Interviewer: What is the target?

Designer: A bacterial protein containing a DUF4160 domain. The binder is an antibody Fv.

Interviewer: Here are the starting sequences, each chain numbered sequentially.

Target: MPTLSMFFGIIVQMNYRNEHNPPHIHATYQGHRASYDFDGNVTAGEPLPRKQHRILVAWIELHREELEANWTLAMNNEPIYPIAPLAL

Binder: VH: EVQLVESGGGLIQPGGSLRLSCSASEFTKKNSISTWVRQAPGKGLEWVSIIISKELIDYADSVKGRFSISRDDSRNTLYLQMNSLRAEDTAVYYCARLFPEMKPPGGYSIKEIWGQGTMVTVSS VL: QSALTQPPSASGSPGQSVTISCTGTRSDDGVLIHASWYQQHPGKAPKLIISEVNKRPSGVPARFSGSKSGNRASLTVSGLQTEDEADYYCSSVDVSEMRKVFGTGTKVTVL

Co-folded model of the target and the binder:
């Protein structure tokens, strides 16, 4: 599963093999795992701890266009590209 | 190129309120991270506040509870509401916007745009 | 919130190199991870000259370089020119709180 970004201990990944709708990403933080749609809703698993959940939702909002572009590439079996980490 | 212009600075008494605005010279559809940074006369830079989204906003401890950041994306304008002002809030206030961009092959960059600042003086 | 300590001043003659240190106050080596450097001329806004330890934004001369070792970041200005006379601030992010921190600042004088 390719890694799209890493920031503040959060690992964000997107899988070619999970071609379910709606579009989603996989997030991991210190053993916590969840799937998020591009509106920041948890679609599988439990939300990350509150702080990391808020950070991730903000990052999703900031990079929505890039996430949608990567999803389209993944569904067409084309290489996806990394997205800039949340940096200040 | 986008340019940022701060406004709303001036002379205010302790305990007073002021609202700073930061307007962009042209509309941009890119999402960005928006910040306020201040610099007291003859002193260094101090981070004041950040907004990434409506749900992720933070403040320096020195201003928490007194200052409020907000953003009107339709007007491409950033605000800083400053309440219960103190003498130590006297500074030039800069707004800055950070635009993360990917640069193939696999790198990324950050474009930072700063305004020229607006002076806030809190004095009896 | 962590503080970043810089020497208050540094100087060099035209053509020489000047290195400015930026040191975290905490002893653990994971506190300050994304060092940036800003240049500020008198009466002007700061300008980002180094991000992510050692990356130069477009338009920044190659004579500016950055490095990091543990809790210390360094900015080197090689081939010093008169226009490099300015204040320089390091900056980083407190990973635990997602807060930006600026260093104490260094005034660079070109002799």
């Amino acid at each position: 599963m390719p890694t799209l970004s890493m920031f503040f201990g959060i690992i964000v990944q997107m899988n070619y093999r999970n071609e379910h709708n709606p579009p989603h990403i996989h997030a991991t933080y210190q053993g916590h795992r969840a799937s998020y749609d591009f509106d920041g809703n948890v679609t599988a698993g439990e939300p990350l701890p509150r702080k990391q959940h808020r950070i991730l939702v903000a990052w999703i909002e900031l990079h929505r266009e890039e996430l949608e572009a990567n999803w389209t590439l993944a569904m067409n079996n084309e290489p996806i590209y990394p997205i800039a980490p949340l940096a200040l | 190129e986008v340019q940022l212009v701060e406004s709303g600075g001036g002379l205010i008494q302790p305990g007073g309120s002021l609202r700073l605005s930061c307007s962009a010279s042209e509309f941009t559809k890119k999402n960005s991270i928006s910040t306020w940074v201040r610099q007291a006369p003859g002193k260094g830079l101090e981070w004041v506040s950040i907004i990434i989204s409506k749900e992720l906003i933070d403040y320096a401890d020195s201003v928490k509870g007194r200052f409020s950041i907000s953003r009107d994306d339709s007007r491409n304008t950033l605000y800083l509401q400053m309440n219960s002002l103190r003498a130590e809030d006297t500074a030039v206030y800069y707004c800055a916007r950070l635009f993360p961009e990917m640069k193939p092959p696999g790198g990324y960059s950050i474009k930072e745009i700063w305004g020229q600042g607006t002076m806030v003086t809190v004095s009896s | 919130q962590s503080a970043l300590t810089q020497p208050p001043s540094a100087s060099g003659s035209p053509g020489q190199s000047v290195t400015i240190s930026c040191t975290g106050t905490r002893s653990d080596d994971g506190v300050l991870i994304h060092a940036s450097w800003y240049q500020q001329h008198p009466g002007k806004a700061p300008k980002l000259i180094i991000s992510e330890v050692n990356k130069r934004p477009s338009g920044v001369p190659a004579r500016f370089s950055g490095s990091k070792s543990g809790n210390r970041a360094s900015l080197t200005v090689s081939g010093l020119q008169t226009e490099d006379e300015a204040d320089y601030y390091c900056s980083s992010v407190d990973v635990s709180e997602m807060r930006k921190v600026f260093g104490t600042g260094t005034k660079v004088t070109v002799l």

Where is the site?

Designer: It spans the target's helical residues between K51 and N70, a patch from M6 to F8, and the tail from Y81 to L88. Every structure and binding effect here comes from computational prediction, not measurement.

Interviewer: The first step pairs heavy Y108Q with light V95G. Y108 rests on target A84 and P85, and V95 on F8. What is the consequence for engagement?

Designer: Predicted engagement is weaker than at the start, which remains the running best. Q108 finds no stable contact, G95 only grazes F8, and the pose shifts. Losing two nonpolar contact surfaces probably costs grip.

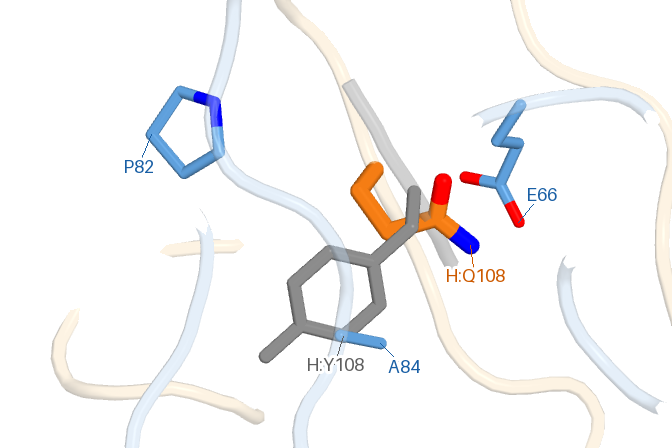
Heavy Y108Q near target E66, P82 and A84, with the old binder overlaid on the new pose, the old side chain gray, the new orange and target residues blue. The close-ups each come from a single predicted structure, whose polar contacts are dashed; only those that persist from model to model count as bonds in the text.

Interviewer: Heavy N31 touches target L62 and hydrogen-bonds to E61's backbone, while light K100 touches L88 and bonds to its backbone. What do heavy N31V and light K100T do?

Designer: They impair predicted binding. Both residues keep their packing but lose their hydrogen bonds, a plausible cause. Valine has no side-chain donor, and threonine lacks lysine's reach.

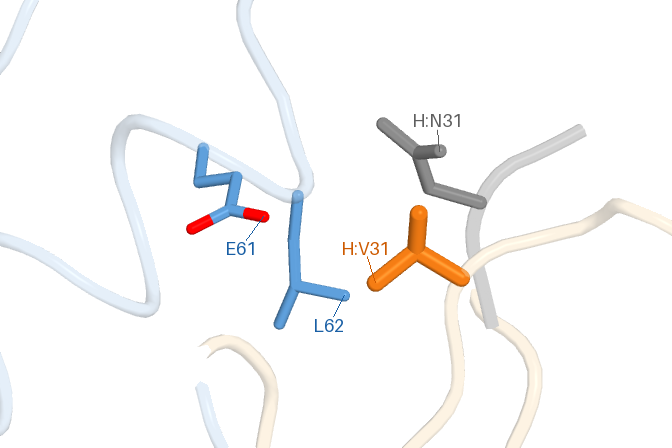
Heavy N31V beside target E61 and L62.

Interviewer: Heavy S53 sits against target A58. Which way would heavy S53N move binding?

Designer: Neither way appreciably, in the prediction. N53 hydrogen-bonds to E61 and the backbone of A58, but light M98 loses L88. The new bonds may merely replace bonds to water.

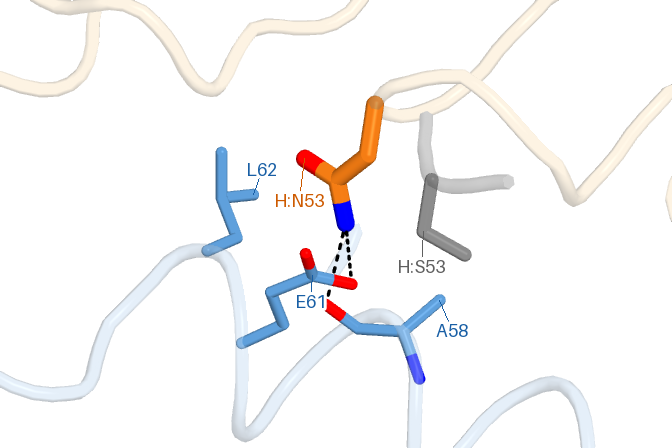
Heavy S53N with target A58, E61 and L62.

Interviewer: Heavy E55 makes a backbone hydrogen bond to target R54, and heavy P100 touches H63. How would you classify heavy E55D with P100L?

Designer: Decreased predicted binding. L100 still meets H63, but D55 loses its contact and heavy N31 its bond to E61. The pair may disturb how the loops sit on the helix.

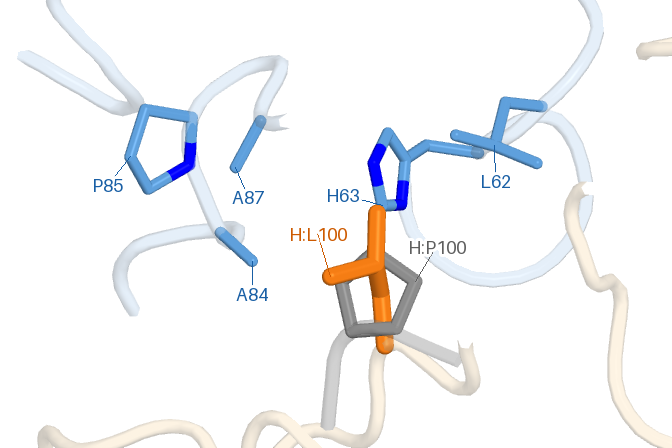
Heavy P100L among target L62, H63, A84, P85 and A87.

Interviewer: Heavy I52 lies against target A58 and L86, and heavy Y108 against A84 and P85. What follows from heavy I52T with Y108A?

Designer: Much weaker predicted engagement, with no reliable pose to read contacts from. Stripping hydrophobic bulk from two loops may remove too much support, though I can't divide the blame.

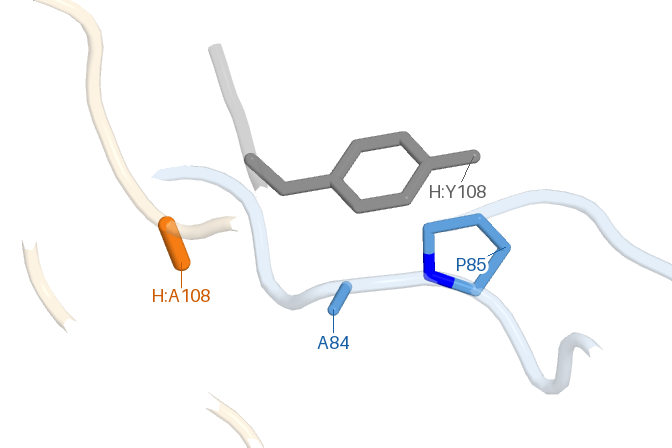
Heavy Y108A overlaid on the earlier design's pose, with target A84 and P85.

Interviewer: Heavy L56 contacts target I55 and A58, and heavy L98 contacts L88. What do heavy L56P and L98V do?

Designer: They leave predicted binding about unchanged. The pose shifts and both positions lose packing, but P56's backbone bonds to R54 and heavy E55 forms a salt bridge with it. Those gains may offset the losses.

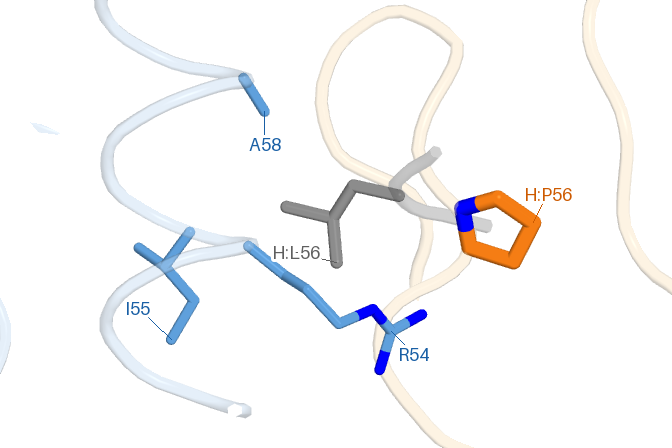
Heavy L56P with target R54, I55 and A58.

Interviewer: Heavy P100 touches target H63, while light H34 has no lasting contact. Where would heavy P100S with light H34Y move binding?

Designer: Upward in the prediction, making this the running best. S100 only brushes the target, but Y34 settles against F7, F8 and A87. The larger ring reaching a hydrophobic patch may explain it, although the edits aren't separated.

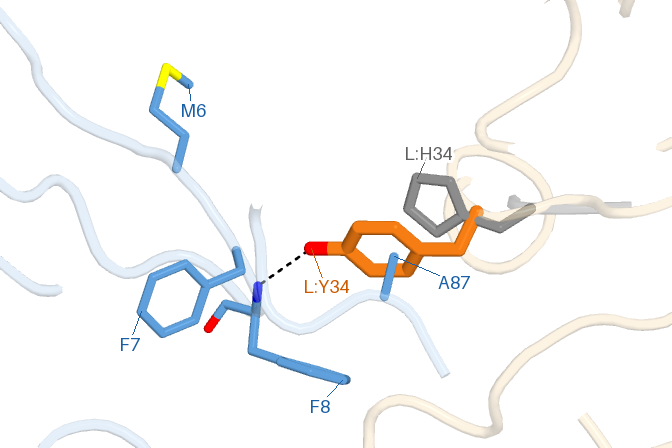
Light H34Y with target M6, F7, F8 and A87.

Interviewer: Heavy L56 now rests on target A58, and heavy G106 skims Y81 and P82. How do heavy L56R and G106F rate?

Designer: Predicted binding decreases. R56 forms a salt bridge with E61, but heavy E55 also ends up near that like charge, and light Y34 loses A87. F106 hardly meets P82, so it may sacrifice glycine's flexibility for little return.

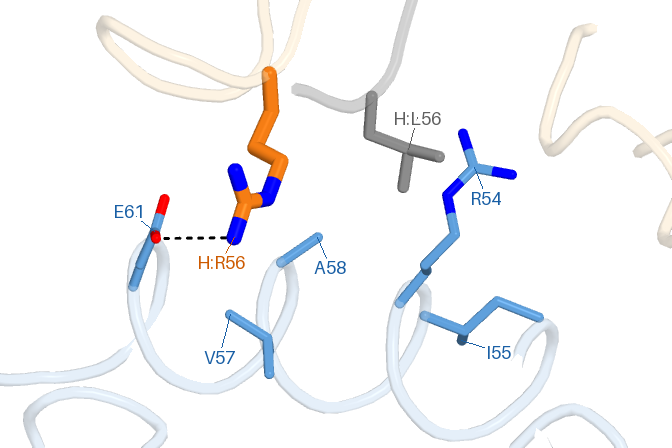
Heavy L56R with target R54, I55, V57, A58 and E61.

Interviewer: Light V95 leans on target F8. What do you expect from light V95E?

Designer: Stronger predicted engagement, and a new running best. E95 keeps F8 and adds a backbone hydrogen bond to K51, while heavy P104 gains Y81. Unlike glycine, glutamate has side-chain carbons to lay against the ring, and its charge may suit the nearby lysine.

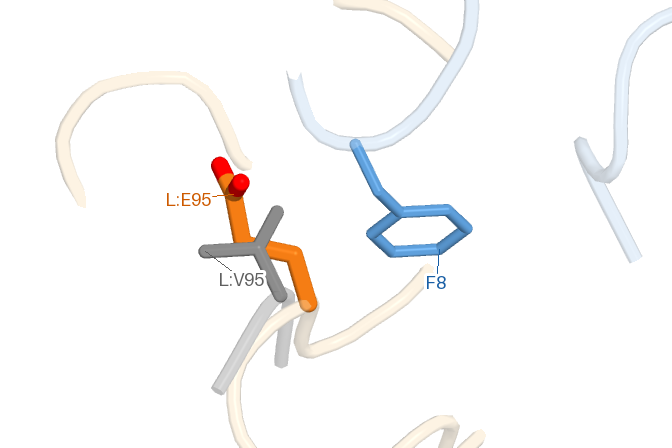
Light V95E beside target F8.

Interviewer: Heavy S53 touches target A58, and light R99 makes no consistent contact. What do heavy S53T and light R99Q do?

Designer: They enhance predicted binding, and both join the running best. T53 touches A58 and E61, perhaps fitting the helix better through its extra methyl. Q99 stays off the target, but an indirect contribution remains possible.

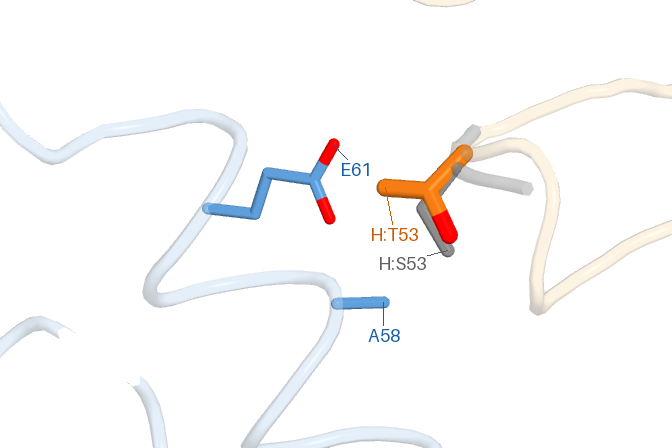
Heavy S53T against target A58 and E61.

Interviewer: Heavy I33 meets target L62 and L88, and light M98 meets F8 and I55. Which direction for heavy I33S with light M98D?

Designer: Downward, by prediction. S33 scarcely reaches L62. D98 keeps F8 and gains a salt bridge with K51, but loses I55. The bridge apparently can't repay the lost hydrophobic packing.

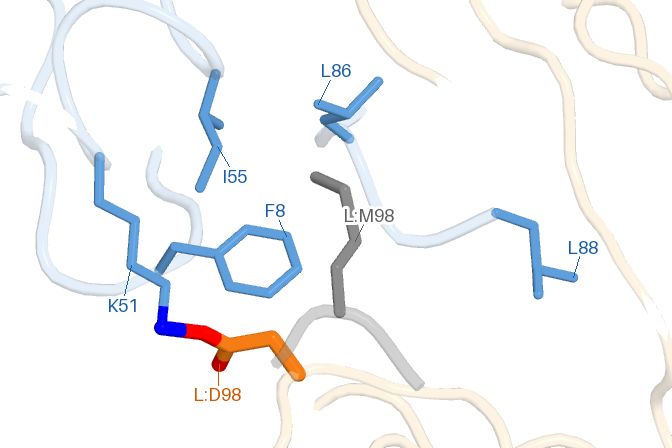
Light M98D among target F8, K51, I55, L86 and L88.

Interviewer: Heavy N31 still touches target L62 and bonds to E61's backbone, and light V93 touches F8 and L88. Classify heavy N31P with light V93T.

Designer: Essentially unchanged in the model, so neither is kept. P31 retains only L62, and T93 only L88. Light Y34 and E95 lose hydrogen bonds too, so the contacts don't explain why the design holds level.

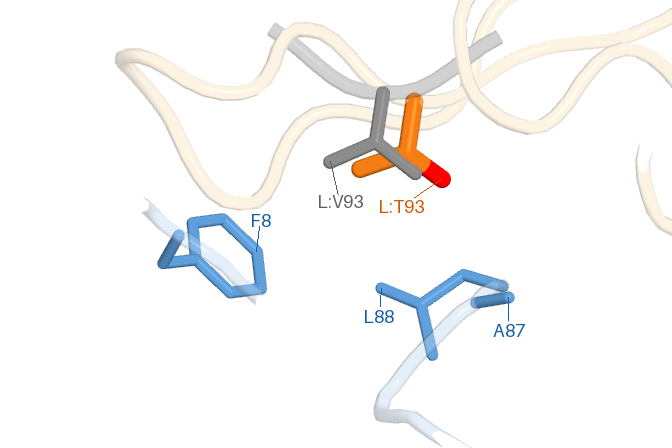
Light V93T near target F8, A87 and L88.

Interviewer: Heavy I33 packs against target L62 and L88, while heavy L98 now just grazes L88. What is the consequence of heavy I33N with L98I?

Designer: Probably weaker engagement. I98 packs against L88, and N33 bonds to A87's backbone but gives up both leucines. As with serine, a polar residue at heavy 33 seems a poor match for them.

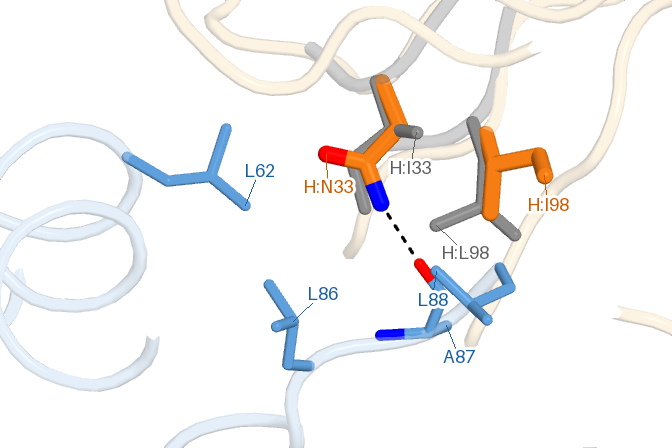
Heavy I33N and L98I with target L62, L86, A87 and L88.

Interviewer: Heavy E55 has its backbone bond to target R54, and light E97 only brushes K51. What do heavy E55Q and light E97P do?

Designer: They leave modelled binding much as it is. Q55 keeps the backbone bond, and P97 remains at the fringe. Neither negative charge appears essential here.

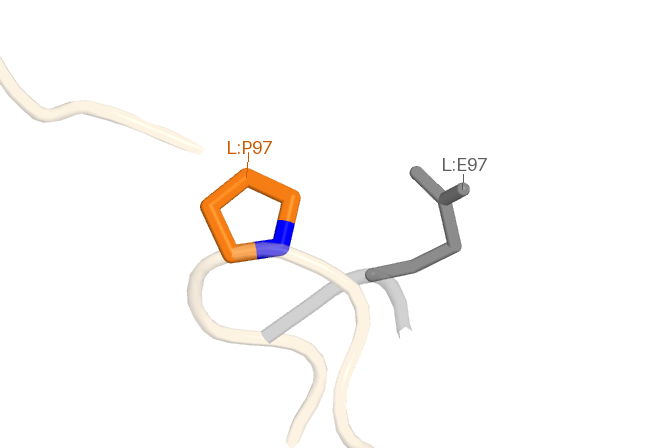
Light E97P, with the old binder overlaid on the new pose and no target residue close enough to draw.

Interviewer: Heavy D58 has no stable contact, and light V93 touches target F8 and L88. Where would heavy D58F with light V93T take binding?

Designer: Upward in the prediction, and both enter the running best. F58 packs against L88, while T93 keeps both contacts and hydrogen-bonds to L88's backbone. Enclosing that terminal leucine probably helps. V93T brings no gain alongside N31P, which suggests a role for F58 without isolating it.

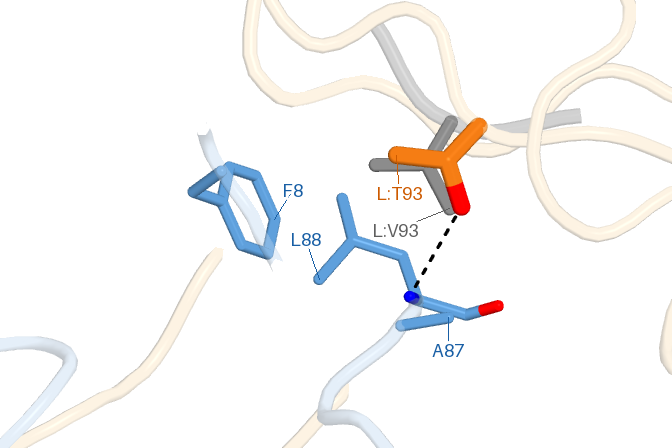
Light V93T with target F8, A87 and L88.

Interviewer: Heavy P104 rests on target Y81. How would you classify heavy P104G?

Designer: Predicted binding is about unchanged. G104 hardly touches Y81, so this contact probably contributes little.

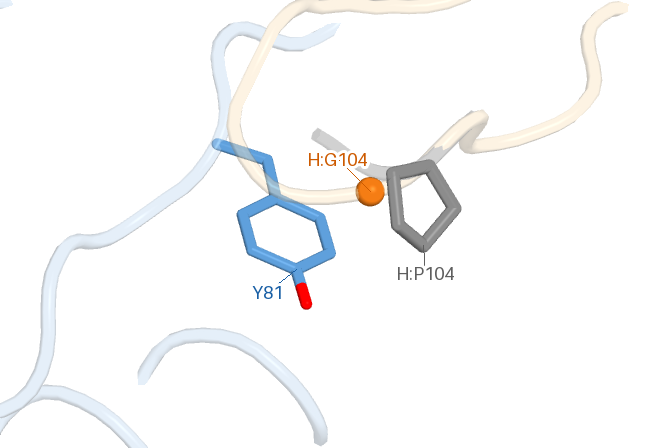
Heavy P104G beside target Y81.

Interviewer: Heavy L56 contacts target R54, I55 and A58. Light Y34 contacts P85 and A87 and bonds to M6's backbone. What follows from heavy L56E with light Y34G?

Designer: Probably no real change in engagement. G34 loses its contacts, while E56 keeps R54 and A58 and adds a salt bridge with R54. Either the bridge compensates, or the tyrosine matters less than its contacts suggest.

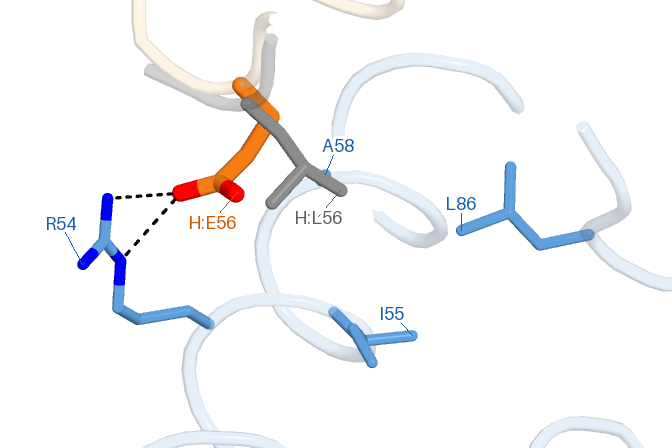
Heavy L56E with target R54, I55, A58 and L86.

Interviewer: Which design is best overall?

Designer: The one carrying heavy S53T, D58F and P100S with light H34Y, V93T, V95E and R99Q. Its predicted binding is far better than the start's, and its interface is modelled with confidence.

Final sequence: VH: EVQLVESGGGLIQPGGSLRLSCSASEFTKKNSISTWVRQAPGKGLEWVSIIITKELIFYADSVKGRFSISRDDSRNTLYLQMNSLRAEDTAVYYCARLFSEMKPPGGYSIKEIWGQGTMVTVSS VL: QSALTQPPSASGSPGQSVTISCTGTRSDDGVLIYASWYQQHPGKAPKLIISEVNKRPSGVPARFSGSKSGNRASLTVSGLQTEDEADYYCSSTDESEMQKVFGTGTKVTVL

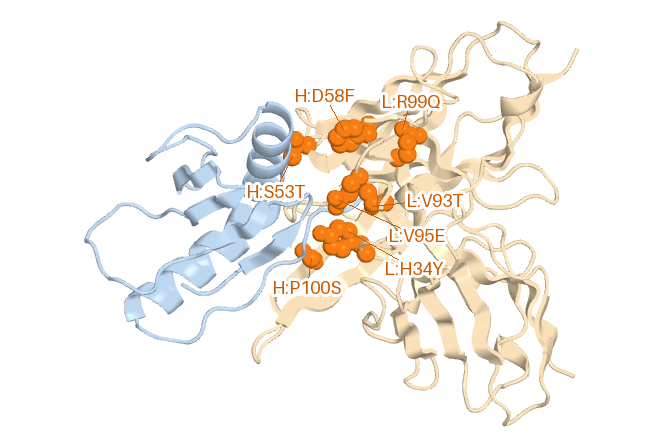
The final complex, with the target pale blue, the binder pale orange and side chains that differ from the start as orange spheres.

Interviewer: So what does this target want from a binder?

Designer: The predictions favor hydrophobic cover for its tail. Heavy I50 and F58 surround target L88, with light T93 and K100 bonding to its backbone. Heavy I52 meets L86, and the aromatic heavy Y108 lies along P82 to P85. Light Y34 adds contact there, though it may be replaceable.

On the helix, they favor a nonpolar heavy I33 against target L62, a compact heavy T53 against A58 and E61, and backbone bonds involving heavy N31 and E55. Around target F8 and K51, they favor light M98 for packing and light E95 for both packing and a hydrogen bond. Heavy 56 and 104 and light 97 tolerate some change.

Most edits come in pairs, so individual blame is uncertain. Still, the predictions argue against making heavy I33 or I52 polar, shrinking heavy Y108, or trading hydrophobic packing for an extra hydrogen bond or salt bridge.